# Nanobody design against an AlpA family phage regulatory protein from Comamonadaceae

Target sequence: METEIKPVWIRGAQLRKRWGGMAASTFYDRLKKGAIPKPEYPFGPHTPHWSMAAVVAHEEAARVSV

Starting nanobody, numbered sequentially along the chain: EVQLVESGGGLVQAGDSLRLSCTASGRTVDDYPMAWFRQAPGKEREFVSVISRSIDKTDYADSVRGRFSISADSAKNTVYLQMNSLKPEDTAVYYCAVENEDSDGPFSSPEEYDHWGQGTQVTVSS

A model of the two together, with the target as the first chain:
């Protein structure tokens, strides 16, 4: 099997892994301060998902602002 | 370690109000999603309400929407559940819980929470 799935949505724990294993406390603190894109609820009001488009845009903005 | 202590339960009549409190230690109520669940005799734990200040999320089970209100006091590291217009079917042990760090499931699912209080009994007589 060589199928690569490129998700439109990413979950919080997976996003933390994408960002180098970011600690949950750091992730939540940055969310609270508006330093990380807010989640959306495409599959029900109790399961937060992050748009990969928003994640990639955030990553690009952070990279170029240094 | 993480500890959660509920208080505020009691025996009341239908139509009355109660406010439950859940004081946390070892985790900040502002950072982690926190929820109230309840369990009536012979039933499974049922989602009641969730609050997460970090993602600006507050929600309720349909059975309590419009009657219950969840809030938090950061200075006291405490989450509250204001329960108005209580009904006999609200009778249960109410538990507060804080979400585990690796949770990717729904806020309404009990298995997404790794720390629980001991519960507080709410009894609503007709």
């Amino acid at each position: 099997m060589e199928t690569e799935i490129k998700p439109v949505w990413i979950r919080g724990a997976q996003l933390r892994k994408r960002w180098g294993g970011m600690a949950a406390s750091t992730f939540y603190d940055r969310l609270k301060k508006g330093a990380i894109p807010k989640p959306e609820y495409p599959f029900g009001p109790h399961t937060p998902h992050w748009s990969m488009a928003a994640v990639v845009a955030h990553e690009e903005a952070a990279r170029v602002s240094v | 370690e993480v500890q959660l202590v509920e208080s505020g339960g009691g025996l009341v009549q239908a139509g009355d109000s109660l406010r439950l409190s859940c004081t946390a230690s070892g985790r900040t109520v502002d950072d982690y999603p926190m929820a109230w669940f309840r369990q009536a005799p012979g039933k499974e734990r049922e989602f009641v309400s969730v609050i997460s200040r970090s993602i600006d999320k507050t929600d309720y089970a349909d059975s309590v929407r419009g009657r219950f209100s969840i809030s938090a006091d950061s200075a006291k590291n405490t989450v509250y559940l204001q329960m108005n217009s209580l009904k006999p079917e609200d009778t249960a042990v109410y538990y507060c819980a804080v979400e585990n760090e690796d949770s990717d499931g729904p806020f309404s699912s009990p298995e997404e929470y790794d720390h629980w209080g001991q519960g507080t009994q709410v009894t609503v007589s007709s």

All structures and binding effects described here were predicted by computation, and none was measured.

## CDR2 and CDR3 contacts

Step 1 changed the binder's Ser54 to Ala and Lys57 to His. In CDR2, Ser54 had rested against target Tyr28 and Lys32, while Lys57 lay on target Tyr41 and hydrogen-bonded to the backbone of target Pro45. The variant ranked worse, so the starting sequence remained the working design. It had no reliable pose to explain why.

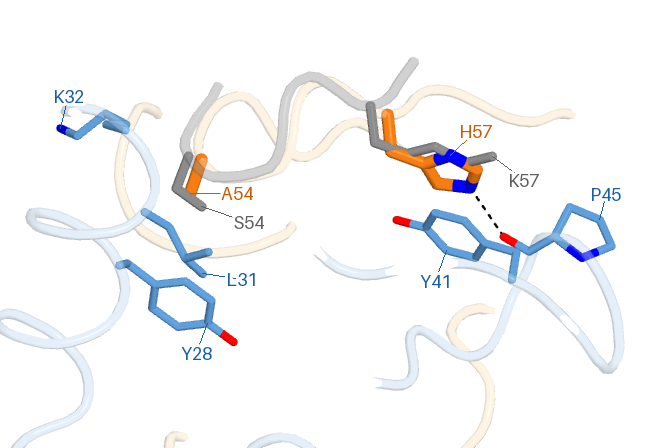
Ser54 to Ala and Lys57 to His near target Tyr28, Lys32, Tyr41 and Pro45, with old side chains in gray, new ones in orange and target residues in blue. Throughout, dashed lines are the polar contacts of just the one model drawn; the text counts only contacts that most of the models share.

Step 2 changed Asp104 to Gly and Phe107 to Leu in the binder's CDR3. Asp104 had made hydrogen bonds with target Arg11 and Ala13, and Phe107 had covered target His46 and Pro48. This pair underperformed in silico and was dropped. Its placement was uncertain, though removing a hydrogen-bonding side chain and an aromatic ring may have loosened the loop's hold.

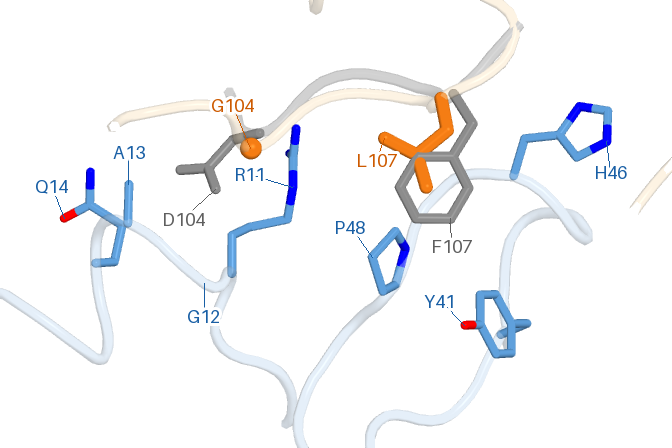
Asp104 to Gly and Phe107 to Leu, overlaid on the earlier pose near target Arg11, Ala13, His46 and Pro48.

Step 3 combined the binder changes Ile55 to Leu, Phe107 to Trp and Ser108 to Asp. Ile55 had touched target Leu31 and Pro39, while Phe107 and Ser108 both engaged target His46. The result ranked better and became the working design. Leu55 and Asp108 kept their predecessors' contacts, and Trp107 additionally reached target Tyr41. The larger ring plausibly filled this aromatic patch more fully, but the credit belonged to the three changes together.

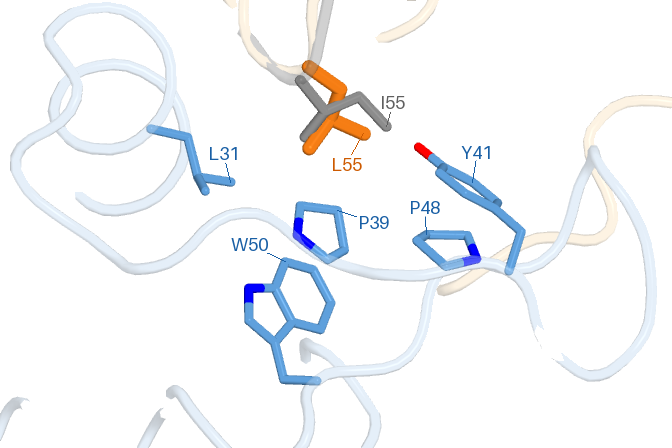
Ile55 to Leu near target Leu31, Pro39 and Trp50.

In step 4, the binder's Ser54 to Ala was paired with Glu101 to Pro. Ser54 had lain against target Tyr28 and Lys32; Glu101 had touched target Ala24 and hydrogen-bonded through its backbone to target Arg16. The variant outperformed the working design by a wide margin in silico and replaced it. Pro101 preserved both interactions, and Ala54 touched only Tyr28. Since contacts changed little, proline may have helped by stiffening CDR3 in a suitable shape.

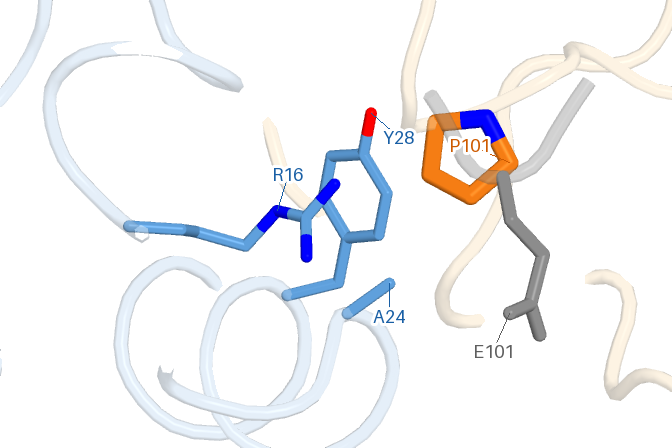
Glu101 to Pro near target Arg16, Ala24 and Tyr28.

Step 5 changed the binder's Lys57 to Tyr and Asp108 to Ser, residues that had respectively touched target Tyr41 and hydrogen-bonded to target His46. It ranked worse and was not kept. Tyr57 extended to His46, but Ser108 made no hydrogen bond there, so the added ring contact may have been a poor exchange.

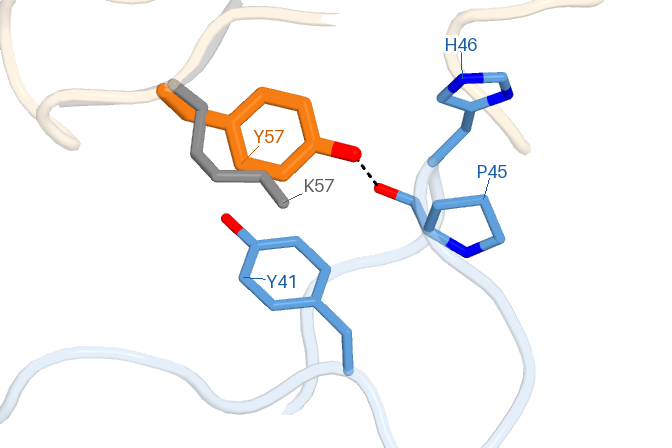
Lys57 to Tyr near target Tyr41, Pro45 and His46.

## Around target Arg16 and His46

Step 6 changed the binder's Pro101 to Lys and Asp108 to Ala. The proline had sat by target Arg16 and Ala24, and the aspartate had bonded to target His46. The variant ranked far worse and was discarded. No dependable complex emerged, but lysine would have brought flexibility and positive charge near Arg16, and alanine's side chain could not hydrogen-bond.

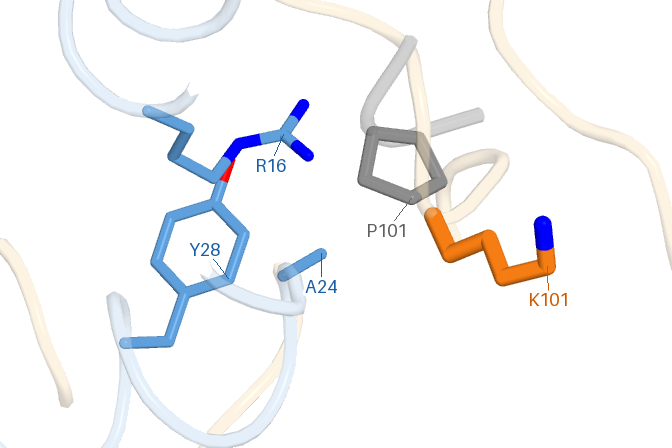
Pro101 to Lys near target Arg16, Ala24 and Tyr28.

Step 7 made the binder changes Ala54 to Ser and Pro101 to Asp. Ala54 had touched target Tyr28, and Pro101 target Arg16 and Ala24. They underperformed heavily in silico, leaving the working design unchanged. Ser54 regained target Lys32 and Asp101 kept proline's contacts, yet neighboring Asp102 lost its salt bridge to Arg16. This suggested that proline had helped position the next residue.

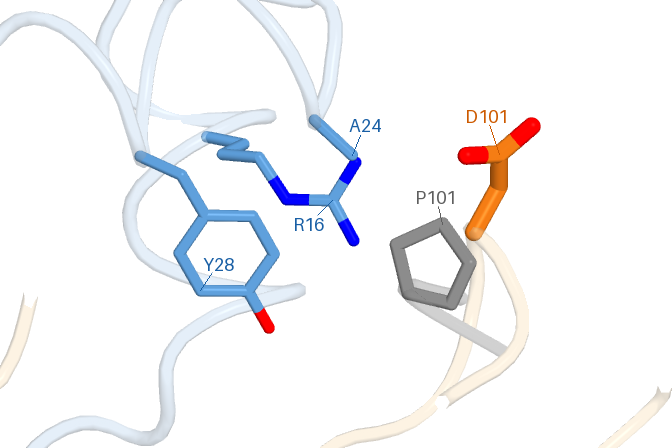
Pro101 to Asp near target Arg16, Ala24 and Tyr28.

Step 8 changed the binder's Pro33 to Val and Asp102 to His. Pro33, in CDR1, had leaned on target Tyr28, while Asp102 formed the salt bridge with target Arg16. The pair ranked worse and was set aside. Val33 had no lasting contact, and His102 only grazed target Ala13 and Arg16. Either the lost packing or the lost charge pairing could have been responsible.

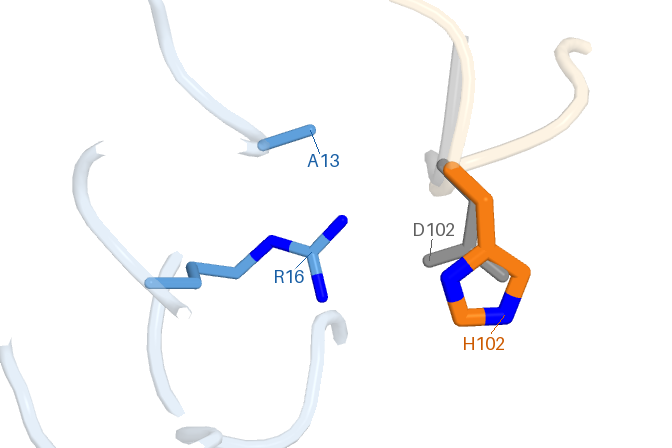
Asp102 to His near target Ala13 and Arg16.

In step 9, the binder's Asp59 to Gln accompanied Asp108 to Gln. Both aspartates had hydrogen-bonded to target His46. The variant underperformed in silico and was not retained. Gln108 kept its bond, whereas Gln59 merely rested on target Pro45 and His46. Short, negatively charged side chains may have suited this histidine better than longer, neutral ones.

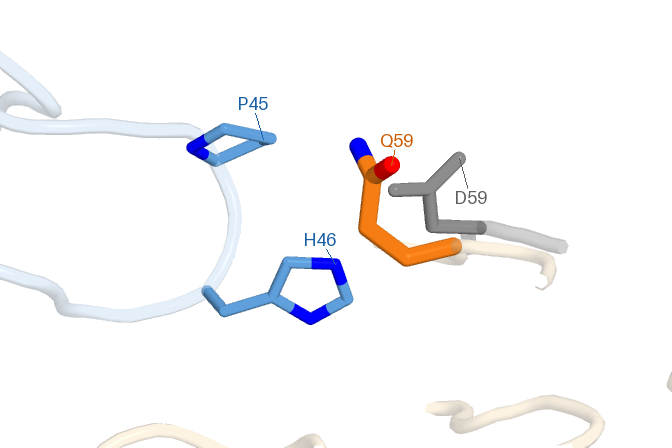
Asp59 to Gln near target Pro45 and His46.

Step 10 changed the binder's Pro106 to Thr and Trp107 to Val. Pro106 had touched target Thr47, and Trp107 had spanned target Tyr41, His46 and Pro48. The design ranked far worse and was dropped. Its pose was unreliable, but valine was probably too small to cover that patch, and losing proline may have relaxed the loop.

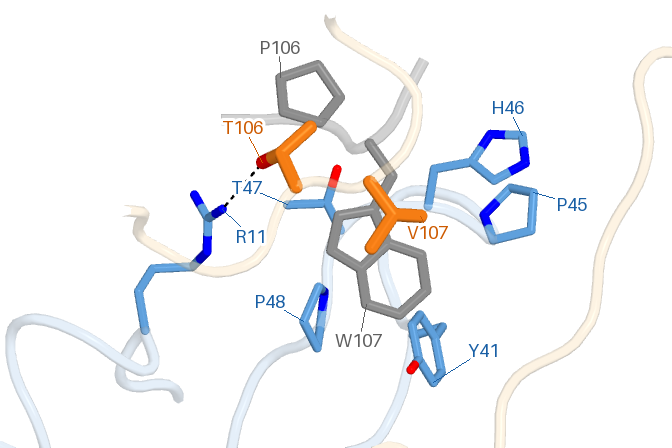
Pro106 to Thr and Trp107 to Val near target Tyr41, His46, Thr47 and Pro48.

## The Tyr28 helix and CDR3 contacts

Step 11 changed the binder's Asp31 to Leu and Ser52 to Ala. Asp31 had touched target Tyr28 and formed a salt bridge with target Lys32, but also sat near the negative charge of target Asp29. Ser52 had no regular partner. The variant outperformed the working design in silico and took its place. The binder's Leu31 lay along target Ser25, Tyr28 and Asp29, and its Asp30 now paired with Lys32. Replacing repulsion with packing was the likely benefit, although Ala52, still out of contact, could have acted indirectly.

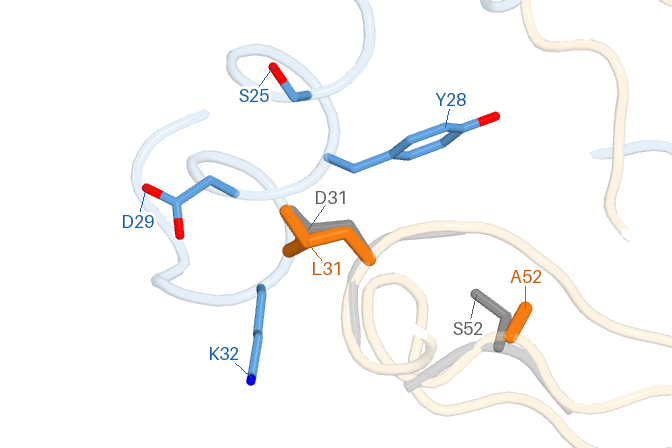
Asp31 to Leu and Ser52 to Ala, with target Ser25, Tyr28, Asp29 and Lys32.

Step 12 tried Tyr32 to Gln and Asp59 to Phe in the binder. Tyr32 had covered target Ala24, Ser25 and Tyr28 and bonded to the Ser25 backbone; Asp59 had bonded to target His46. The combination ranked far worse and was discarded. Gln32 touched only Tyr28, Phe59 packed against target Pro45 and His46 without a hydrogen bond, and the binder's Leu55 lost contacts. Both the helix and the loop of the target seemed less well held.

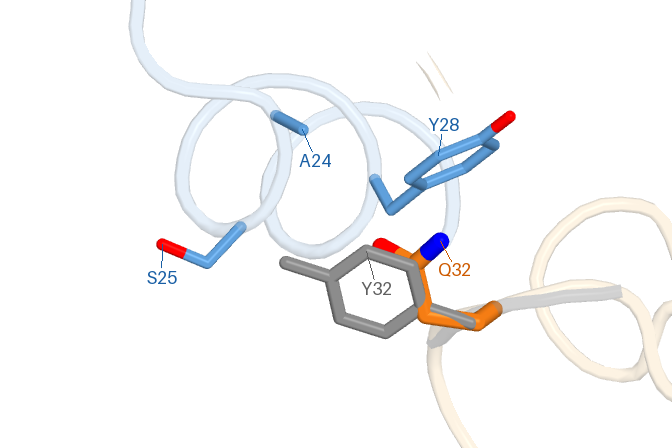
Tyr32 to Gln near target Ala24, Ser25 and Tyr28.

Step 13 changed the binder's Pro101 to Ile and Asp102 to Met. Both had engaged target Arg16, and Pro101 also touched target Ala24. A large underperformance in silico ruled the pair out. Ile101 kept the backbone bond but lost Ala24, while Met102 made no stable contact. Hydrophobic bulk apparently could not replace proline's shape and aspartate's charge.

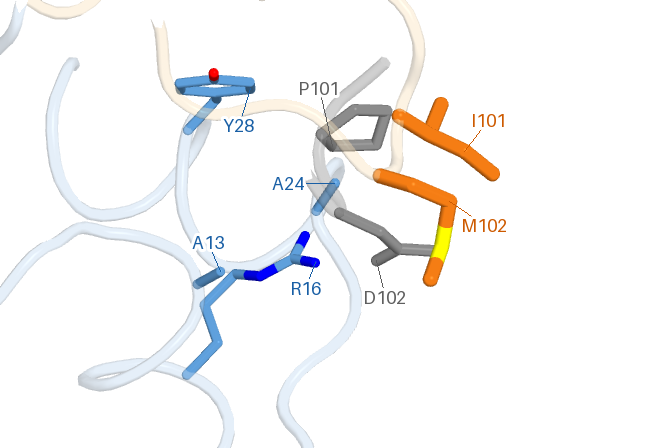
Pro101 to Ile and Asp102 to Met near target Ala13, Arg16 and Ala24.

Step 14 changed the binder's Asp102 to Tyr and Gly105 to Asn. Asp102 had paired with target Arg16, whereas Gly105 only brushed target Arg11, His46 and Thr47. The variant ranked worse and was not kept. Neither new residue made more than glancing contact, and the binder's Asp104 lost bonds to the backbone of target Gly12 and Gln14. As with His and Met at 102, the missing salt bridge was a likely cost.

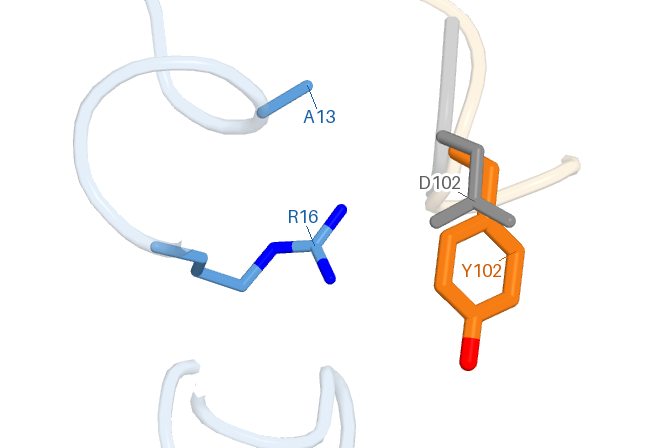
Asp102 to Tyr near target Ala13 and Arg16.

Step 15 brought together the binder changes Leu31 to Met, Pro33 to Ala and Ala54 to Met. All three original residues had touched target Tyr28, with Leu31 also reaching target Ser25 and Asp29. The design underperformed badly in silico and was dropped. Both methionines retained Tyr28, but Ala33 did not, and the binder's Tyr32 lost target Ala24 and Ser25. CDR1 had probably slipped from its close fit against the helix.

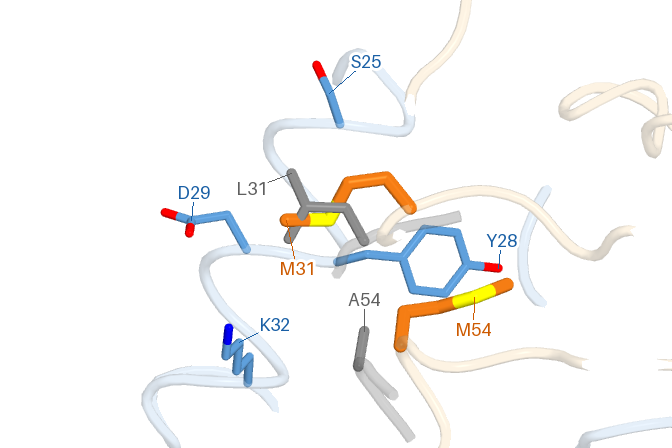
Leu31 to Met and Ala54 to Met near target Ser25, Tyr28, Asp29 and Lys32.

Step 16 changed the binder's Tyr32 to Gly and Asp104 to Ser. Tyr32 had lain across target Ala24, Ser25 and Tyr28, and Asp104 had hydrogen-bonded to target Arg11 and the backbone from Gly12 to Gln14. This ranked far worse, so the working design stood. Gly32 scarcely reached Tyr28, and Ser104 kept only Arg11. The smaller residues apparently gave up both ring packing and a carboxylate suited to accepting backbone hydrogen bonds.

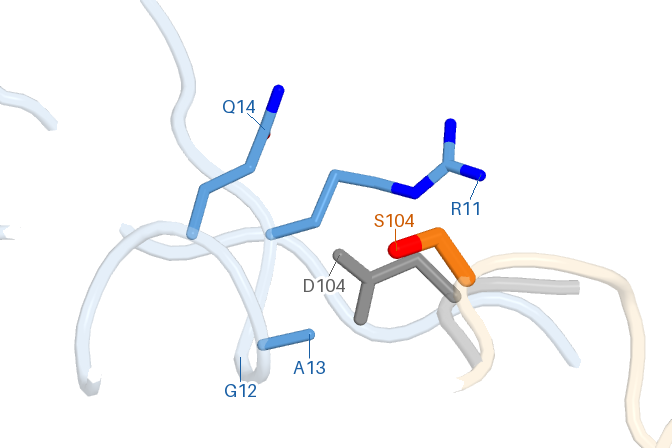
Asp104 to Ser near target Arg11, Gly12, Ala13 and Gln14.

Step 17 combined Ala54 to Asp, Leu55 to Ile and Asp108 to Ser in the binder. Ala54 had touched target Tyr28; Leu55 had nestled among target Tyr28, Leu31, Pro39, Pro48 and Trp50; and Asp108 had bonded to target His46. The variant ranked far worse and was discarded without a trustworthy pose. The starting design had accommodated Ile55 and Ser108, making a charge against Tyr28 a suspect, though an unproven one.

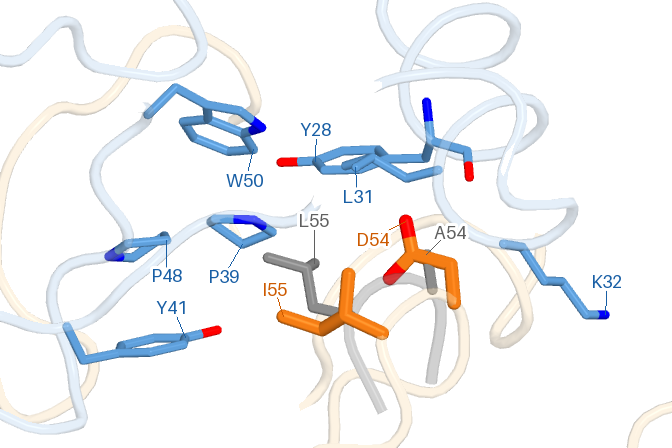
Ala54 to Asp and Leu55 to Ile, overlaid on the earlier pose near target Tyr28, Leu31, Pro39 and Trp50.

Step 18 changed the binder's Leu31 to Pro and Pro101 to Val. Leu31 had met target Ser25, Tyr28 and Asp29, and Pro101 target Arg16 and Ala24. The pair underperformed by a large margin in silico and was not adopted. Pro31 retained only Tyr28, Val101 hardly touched its partners, and the binder's Tyr32 lost its hydrogen bond. Proline's constraint appeared to suit position 101 but perhaps distorted CDR1 at 31.

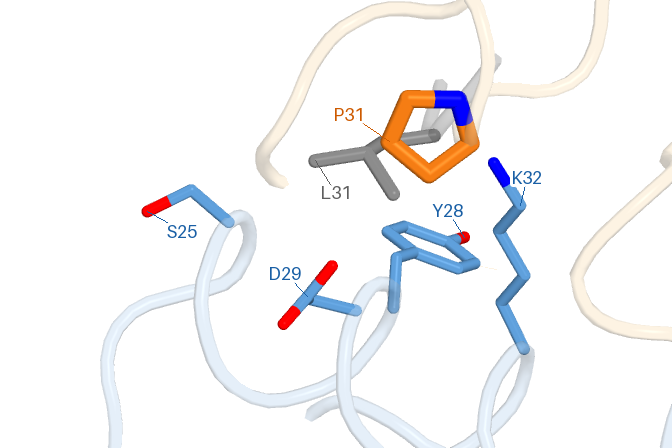
Leu31 to Pro near target Ser25, Tyr28, Asp29 and Lys32.

Step 19 changed the binder's Asp30 to Ile and Gly105 to His. Asp30 had formed a salt bridge with target Lys32, and Gly105 had skimmed target Arg11, His46 and Thr47. The variant ranked better and became the working design. Ile30 had no steady partner and His105 only grazed Arg11. The binder's Leu31 and the backbone of its Arg53 now engaged Lys32, but this brought positive charges together, and its Leu55 lost contacts. The contacts did not clearly explain the gain.

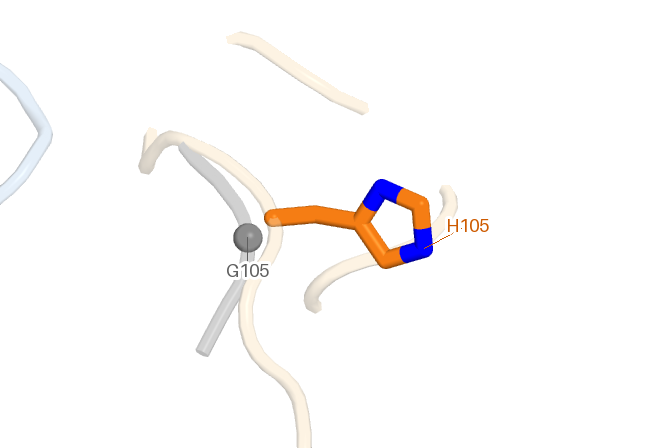
Gly105 to His, with no target residue close enough to be drawn.

## The resulting interface

The step 19 design was the best overall, ranking far better than the start with a confidently predicted interface. It carried the changes from steps 3, 4, 11 and 19.

Final sequence: EVQLVESGGGLVQAGDSLRLSCTASGRTVILYPMAWFRQAPGKEREFVSVIARALDKTDYADSVRGRFSISADSAKNTVYLQMNSLKPEDTAVYYCAVENPDSDHPWDSPEEYDHWGQGTQVTVSS

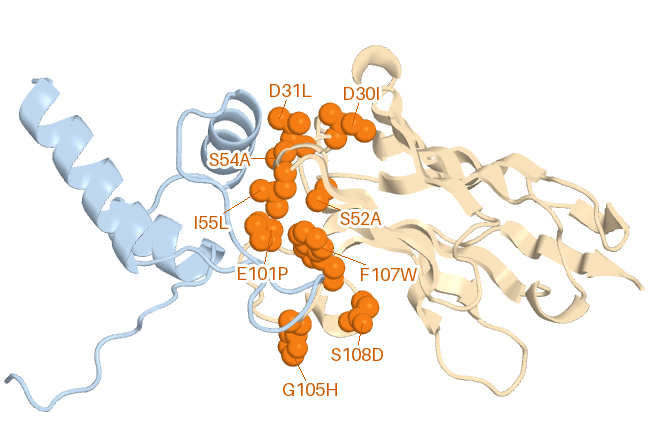
The whole final complex, with the target in pale blue, the binder in pale orange and side chains that differ from the start as orange spheres.

Because changes came in groups, preferences at single positions remained inferences. On the target helix around Tyr28, the predictions favored close packing by the binder's Leu31, aromatic Tyr32, Pro33 and small Ala54, with Glu99 supplying a hydrogen bond. Hydrophobic Leu55 suited target Leu31 and Pro39. At target Arg16, they favored a rigid Pro101 followed by acidic Asp102, with Asp104 near target Arg11. Around target His46, they favored a large aromatic at binder position 107, next to Pro106, and hydrogen-bonding aspartates at 59 and 108.

The predictions argued against an acidic residue beside target Asp29, replacing the binder's Pro101, removing the charge at 102, or shrinking the side chains at 32, 104 and 107. The binder's salt bridge from Asp30 to target Lys32 appeared dispensable, whereas every variant that lost the one to Arg16 ranked worse.